Biochemist: The target is an Hpt domain-containing protein from Devosia sp., with this sequence: MVSQVLRKSEKTEERPAQRPIDMVHLSRQSLGDPGLEEEILRMFDQLAAAYVGRLRGAVKDDDTLLSLHSLKGASAGVGARAIASLTSEAEAEFRLEGKLSGERLADISMAVEEVRTYISELLGD

The starting minibinder is: SDELREIIRALAILVRKNDPDDEPVQFLDILLELLESIAEREDDDDDDEEDEDAMRRLIRIVARAVFAMRRRGDESDAEEADRLIRLIDRLLRR

In silico complex, binder last:
Amino acid sequence: MVSQVLRKSEKTEERPAQRPIDMVHLSRQSLGDPGLEEEILRMFDQLAAAYVGRLRGAVKDDDTLLSLHSLKGASAGVGARAIASLTSEAEAEFRLEGKLSGERLADISMAVEEVRTYISELLGD
Amino acid sequence: SDELREIIRALAILVRKNDPDDEPVQFLDILLELLESIAEREDDDDDDEEDEDAMRRLIRIVARAVFAMRRRGDESDAEEADRLIRLIDRLLRR
Repeated sequence: MVSQVLRKSEKTEERPAQRPIDMVHLSRQSLGDPGLEEEILRMFDQLAAAYVGRLRGAVKDDDTLLSLHSLKGASAGVGARAIASLTSEAEAEFRLEGKLSGERLADISMAVEEVRTYISELLGD
Repeated sequence: SDELREIIRALAILVRKNDPDDEPVQFLDILLELLESIAEREDDDDDDEEDEDAMRRLIRIVARAVFAMRRRGDESDAEEADRLIRLIDRLLRR
């Protein structure tokens, strides 16, 4: 019974861990232009889905590295810090061992879907 | 596509001539890298509609970001920015 009290009292606070995208960072990247913010969010939604799909289907090492590097860059740019961290770790492991583990791919995919859901809610989709 | 490669080259010049610590310039550098990755895939898979849509969206974002930087009044290389905007406009009209 006690565990639920802690979560209810935290509902009124805006904490970075509860937001998949750092909105302050995004605002700075967009120079405060709401239209540019929306375009960046839609770009990330499209690209993130594509990169995860390419990671699942990748056969060549160069394709895997390119997709990880690109997803990392796009995530950092939009302020999606969890994805940036996961892709950075996956890239480092891939360079060392030549493999993208199923666990790493699942973690990346889940983090991407969390961000995509967040974007959908922000844009009223 | 030759138009995309021309845009990539023009964007690279613009990024290099600006302050690397300026956050919008850093963002343009990220967009440049993404456009380069799309150009690489086009060599392997010419008919991907998803890549075409992504490319056009990225190009539109580049144009809007460059325009916003110009409105700050601190863009140091107006000729390069103008050339890039014209190249983008040409590609988007296709």

Structural biologist: All the structures and binding outcomes here are computed; none is measured.

Biochemist: The first trial is E23G/A54D/R72Y. Characterise its predicted effect on binding.

Structural biologist: Unfavourable: predicted binding suffers badly. G23, in binder helix 2, gives up the glutamate's contact with target R28. In helix 3, D54 gains a salt bridge to target R54, and Y72 lies against target D33 instead of L31. Binder R64 also loses its bridge to D33. No single mutation can be blamed, and the starting design remains the template.

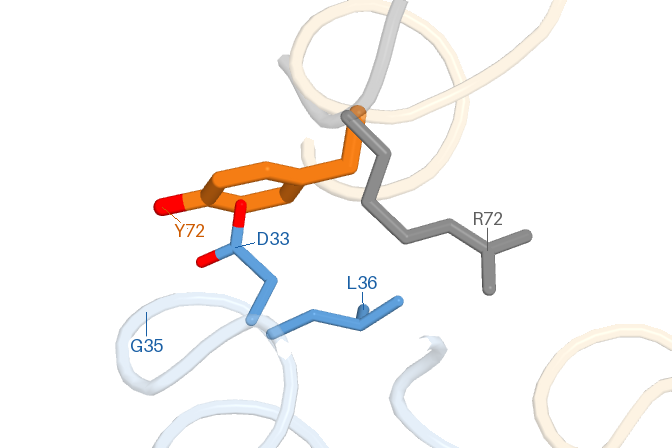
R72Y near target D33, G35 and L36, with the old binder overlaid on the new pose: old side chain grey, new one orange, target residues blue. Throughout, dashed lines are the polar contacts of just the one model drawn; the text goes by what most predictions agree on, which may be fewer bonds.

Biochemist: Tell me if L34F/E40H compromises binding in the model.

Structural biologist: Yes, severely. In helix 2, binder L34 nestles against target Y51, S70 and A74, while E40 grazes target L66. The variant cannot be placed reliably, so crowding by the phenylalanine is only a guess.

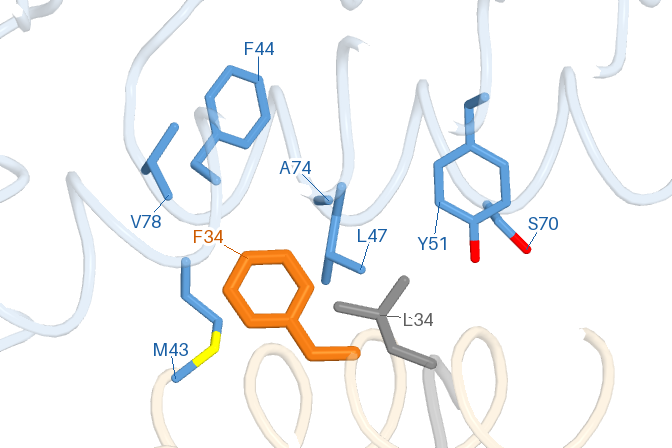
L34F among target L47, Y51, S70 and A74.

Biochemist: Pick the right word for the I61V/A65L variant's predicted binding: stronger or weaker?

Structural biologist: Stronger, by a wide margin. Both sit in helix 3. V61 keeps the isoleucine's contacts with target E39, I40 and M43, while L65 rests against target L36, which alanine only brushed. Binder F27 also reaches target V78. The pair plausibly gives a better hydrophobic fit, and this variant becomes the template.

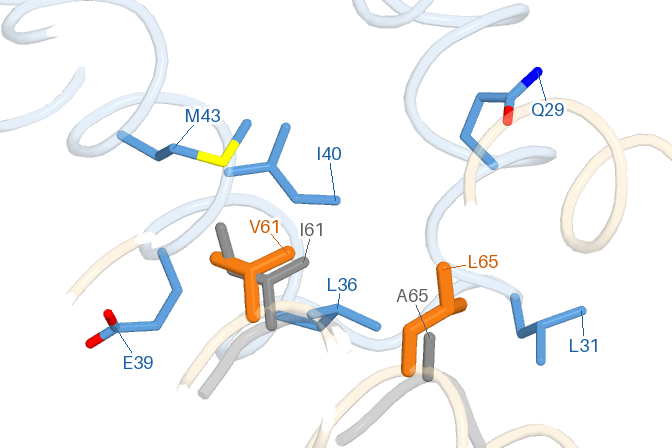
I61V/A65L beside target L36, E39, I40 and M43.

Biochemist: What does S37F/D44R do to predicted binding?

Structural biologist: It suffers heavily. In the template's helix 2, the small S37 touches target L66, and D44 has no stable partner. A ring may be too bulky at 37, but no trustworthy pose emerges to check that against.

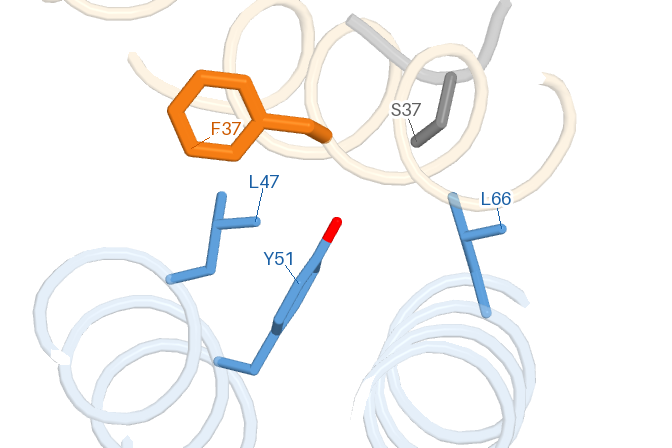
S37F overlaid on the earlier design's pose, near target L47, Y51 and L66.

Biochemist: Is I30L/R64F expected to compromise binding?

Structural biologist: Yes, greatly. Binder residue 30, in helix 2, moves from target G73 to A74, G77 and V78. Residue 64, in helix 3, trades acidic target E39 for hydrophobic L31. The binder shifts position, and its F27 loses target G77 and V78, so the new contacts seem to come at the expense of established ones.

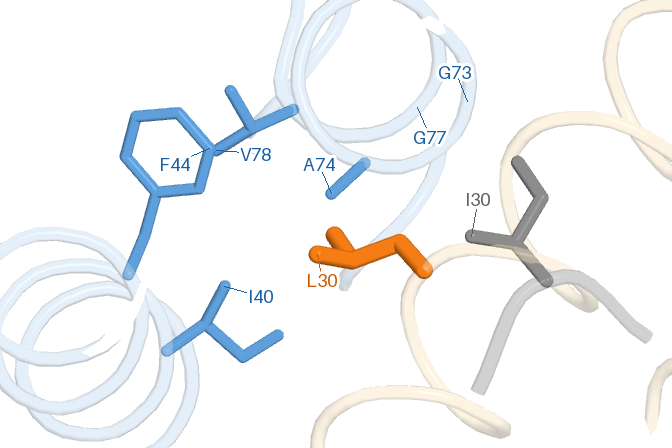
I30L near target G73, A74, G77 and V78.

Biochemist: Stronger or weaker in the model for E23P/D53E?

Structural biologist: Neither; about equal. P23 cannot form the glutamate's salt bridge to target R28, but it leans on R28 and Q29. E53, in helix 3, retains the hydrogen bond to target Q46. That salt bridge looks dispensable here. The template stays.

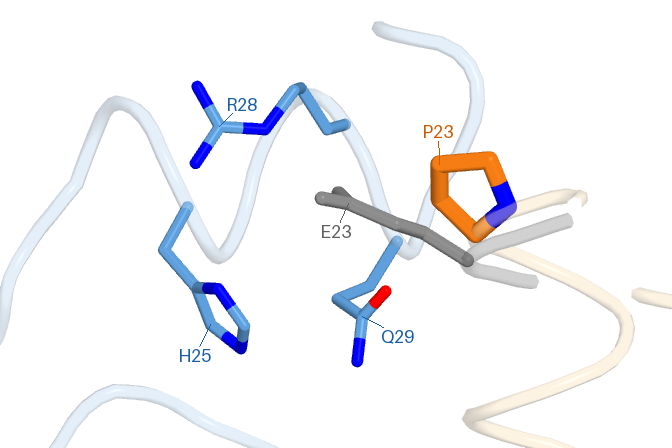
E23P beside target H25, R28 and Q29.

Biochemist: Characterise the predicted effect of E40H/D44R/F67E.

Structural biologist: Favourable: modelled binding improves. R44 forms a salt bridge with target D63, where the aspartate had no lasting contact, although it also approaches positive target K60. H40 skims target L66, and residue 67, in helix 3, has no regular partner before or after. Binder D48 and R71 gain bridges to target R54 and D33. Better charge pairing may explain the gain, though the mutations are not separated. All three carry into the new template.

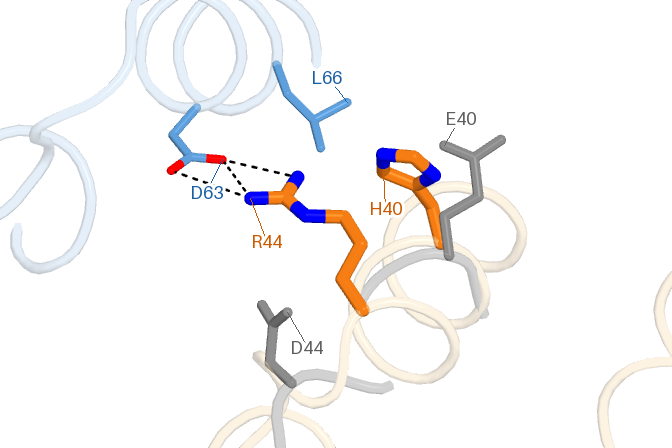
D44R/E40H near target D63 and L66, with the old binder overlaid on the new pose.

Biochemist: Tell me if L34F/A54Y compromises predicted binding.

Structural biologist: Yes, it does. F34 keeps the leucine's partners and adds target L47, which Y54 also presses against. But binder R44 and D48 lose their bridges to target D63 and R54. The added bulk may unsettle that end of the interface.

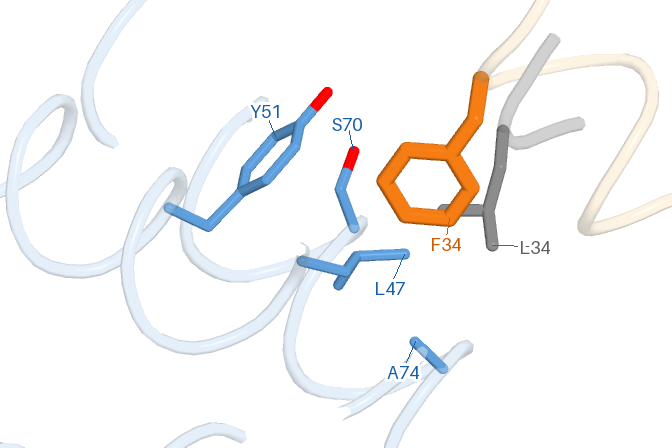
L34F with target L47, Y51, S70 and A74.

Biochemist: Is E33T/A54S/R64K predicted to bind more strongly or more weakly?

Structural biologist: About equally. T33, in helix 2, drops the hydrogen bond to target H69, and S54 stays as marginal as the alanine. K64 leaves target D33 and L36 for E39, still an acidic neighbour for a positive side chain. Neither the H69 bond nor this bridge to D33 appears essential. The template is unchanged.

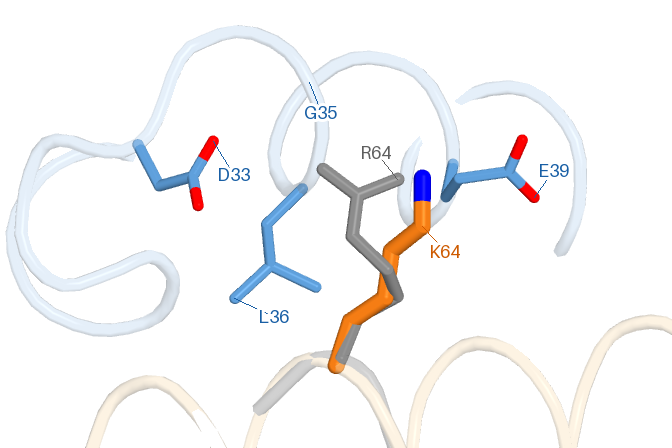
R64K near target D33, G35, L36 and E39.

Biochemist: How does S37F/R57Q affect computed binding?

Structural biologist: Unfavourably: it suffers. F37 still meets target L66. In helix 3, binder R57 lies along target R42 and M43 and hydrogen-bonds to Q46, whereas the shorter glutamine keeps only M43. Binder R64 also loses target D33 and L36. Lost reach at 57 or extra bulk at 37 could be responsible.

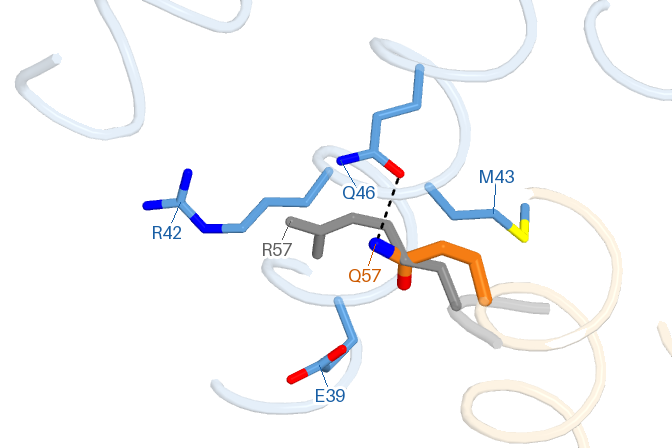
R57Q beside target E39, R42, M43 and Q46.

Biochemist: Does E33D/L58F/A68S compromise binding in the model?

Structural biologist: Yes, severely. D33 on the binder no longer bonds to target H69. In helix 3, F58 touches target M43 as the leucine did, and S68 remains peripheral. Binder E23 and R44 lose their bridges to target R28 and D63. Since the H69 bond was expendable earlier, I suspect the larger ring at 58, though it isn't tested alone.

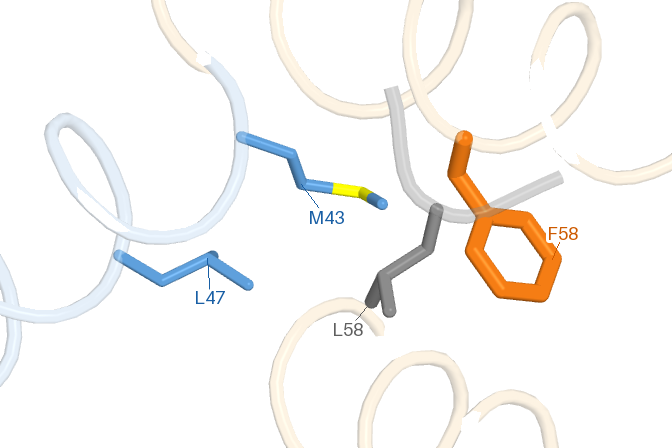
L58F next to target M43 and L47.

Biochemist: Pick the word for predicted binding with L34F/R64K: stronger or weaker?

Structural biologist: Weaker. F34 again adds target L47, and K64 forms a salt bridge with target E39 instead of D33. Binder R44 again loses target D63. R64K was tolerated in another combination, while every L34F variant has fared worse, which points towards the phenylalanine.

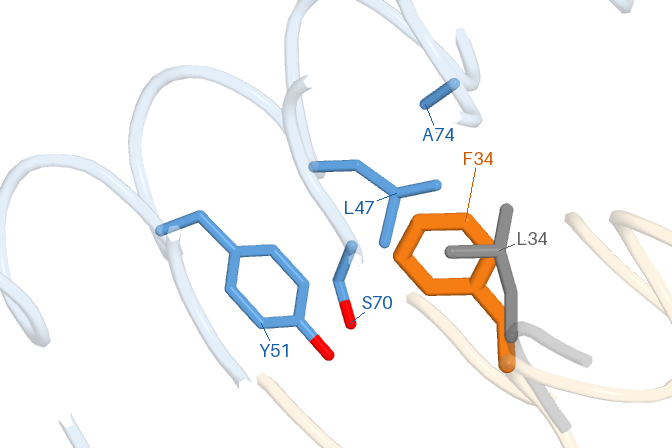
L34F amid target L47, Y51, S70 and A74.

Biochemist: Characterise the expected effect of F27T/L31W/S37M.

Structural biologist: Very unfavourable. All are in helix 2. Binder F27 spans target Q29, I40, G77 and V78; threonine keeps only Q29, with a hydrogen bond. W31 extends from target M43 to I40 and G77, and M37 from target L66 to H69 and S70. Tryptophan thus takes over some of the ring's partners, apparently without making up for its loss.

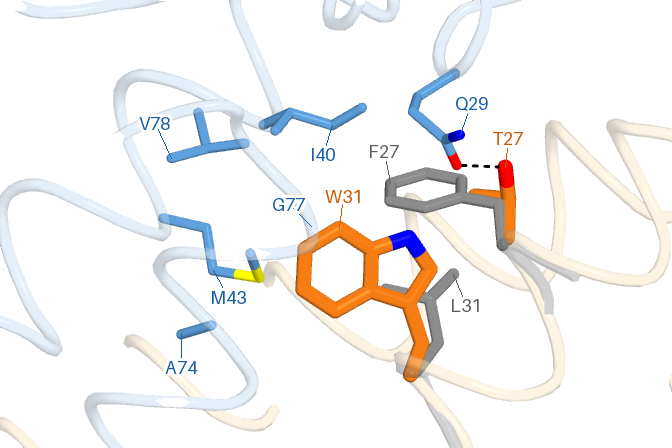
F27T/L31W near target Q29, I40, M43, G77 and V78, with the old binder overlaid on the new pose.

Biochemist: Tell me if E23D/F27I/R44K is predicted to compromise binding.

Structural biologist: Yes, it is. D23 preserves the bridge to target R28, but I27 touches only target Q29, and K44 fails to hold target D63. Binder V61 also slips off target I40. Keeping hydrophobicity at 27 and charge at 44 seems insufficient; shape and reach probably matter too.

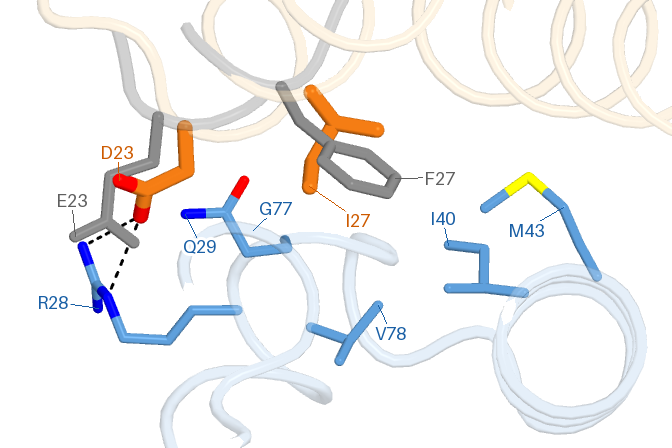
F27I/E23D near target R28, Q29, I40, G77 and V78.

Biochemist: Stronger or weaker, by prediction, for L34Q/L65I/A68F?

Structural biologist: Neither; much the same. Q34 lies against target L47 and Y51, and hydrogen-bonds to Y51 and the backbone of S70. I65 loses target L36, while F68 makes fuller contact with target L31. Gains may offset losses, and position 34 seems to accept a flexible polar side chain whose amide finds partners. The template stands.

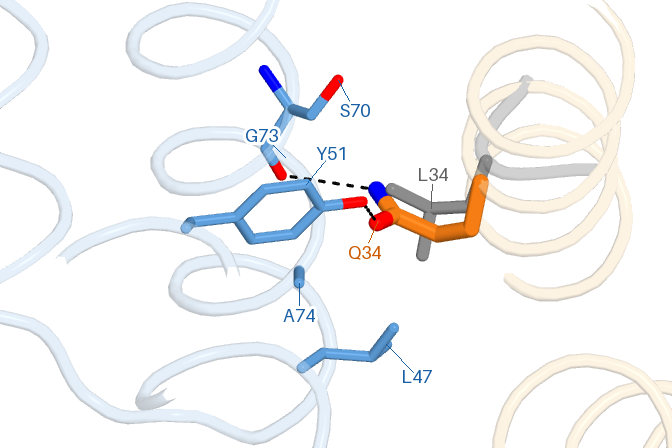
L34Q among target L47, Y51, S70, G73 and A74.

Biochemist: What is the modelled effect of L31K/R57E on binding?

Structural biologist: It suffers greatly. In the template, binder L31 and R57 both touch target M43. The mutations put a charge into a hydrophobic contact and reverse another near acidic target E39. Either could be costly, but the variant's placement is too uncertain to tell.

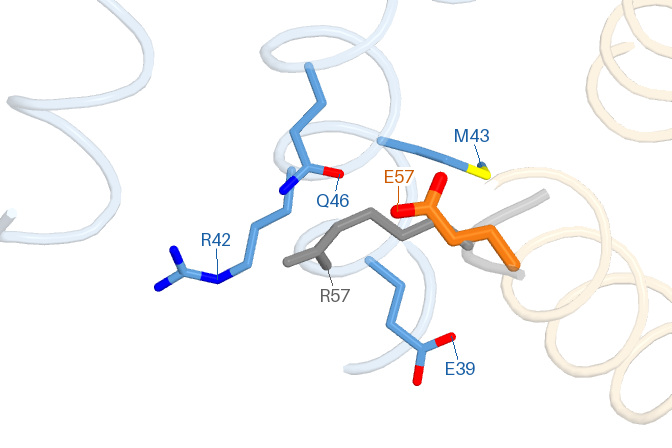
R57E near target E39, R42, M43 and Q46.

Biochemist: Does S37F/D53E compromise predicted binding?

Structural biologist: Yes, badly. F37 leaves target L66 for L47, A50, Y51 and R54, and residue 53 loses its faint touch on target Q46. Binder E23, P24 and E33 lose target R28, L31 and H69, respectively. D53E was tolerated alongside E23P, so the likelier cause is the ring disturbing how helix 2 sits.

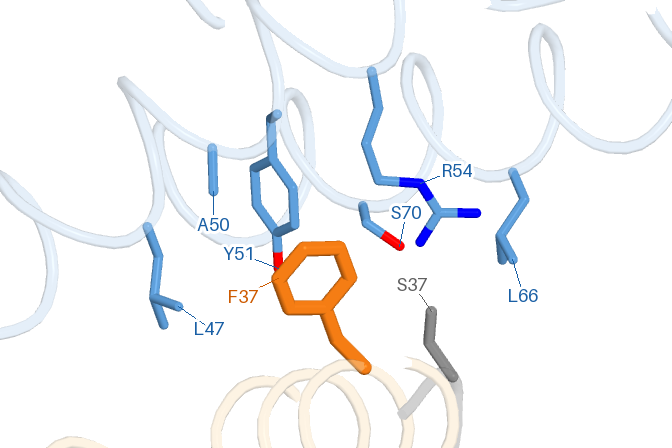
S37F with target L47, A50, Y51, R54 and L66.

Biochemist: Is F27H/S37W/R60H stronger or weaker in the prediction?

Structural biologist: Far weaker. The variant puts a more polar ring at 27 and a very large one at 37, and replaces a helix 3 arginine that hardly meets target E39. That fits earlier losses at 27 and 37, but there is no dependable pose from which to read new contacts.

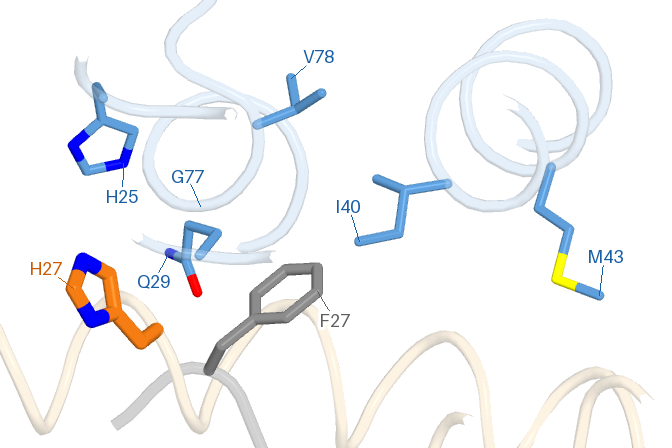
F27H near target Q29, I40, G77 and V78.

Biochemist: Characterise the predicted effect of E23Y/R64S.

Structural biologist: Neutral: modelled binding is essentially unaltered. Y23 rests against target R28 without a salt bridge. S64 gives up target D33 and L36 and hydrogen-bonds to E39. Neither position seems to need its charge, and the template is kept.

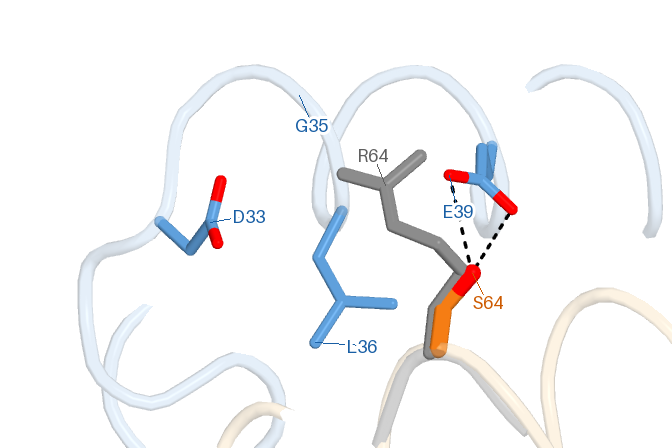
R64S beside target D33, G35, L36 and E39.

Biochemist: Which design comes out best overall?

Structural biologist: The one carrying E40H/D44R/I61V/A65L/F67E. It is predicted to bind far better than the start, with a confidently modelled interface. Its sequence is: SDELREIIRALAILVRKNDPDDEPVQFLDILLELLESIAHREDRDDDDEEDEDAMRRLIRVVARLVEAMRRRGDESDAEEADRLIRLIDRLLRR

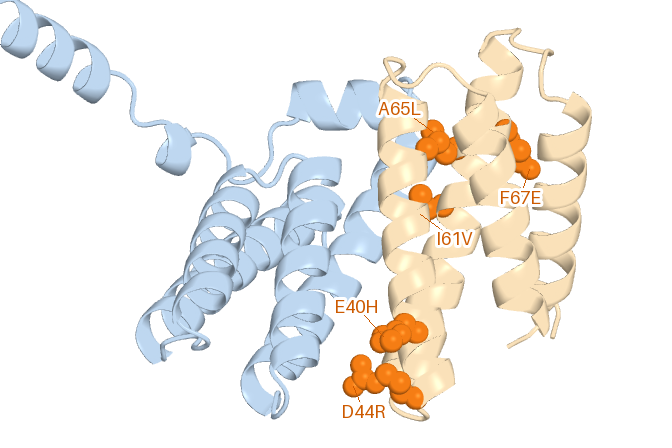
The final complex, with the target pale blue, the binder pale orange and the side chains that differ from the start as orange spheres.

Biochemist: What does this target want from a binder?

Structural biologist: The predictions favour a closely fitted hydrophobic centre on binder helices 2 and 3. That means phenylalanine at 27 across target Q29, I40, G77 and V78, leucines at 31 and 58 against target M43, and V61 with L65 over target I40 and L36. Position 34, facing target Y51 and S70, suits leucine or possibly a hydrogen-bonding glutamine, and 37 is best kept small beside target L66.

Around that centre, they favour arginine at 44 for target D63, arginine at 57 along target R42, M43 and Q46, and acidic residues at 48 and 51 for target R54. Binder positions 23, 33 and 64 tolerate some substitutions.

They argue against phenylalanine at 34, bulk at 37 and replacing F27 or R57, even when new contacts appear. Because the mutations always came in combination, each of these single-position preferences remains an inference.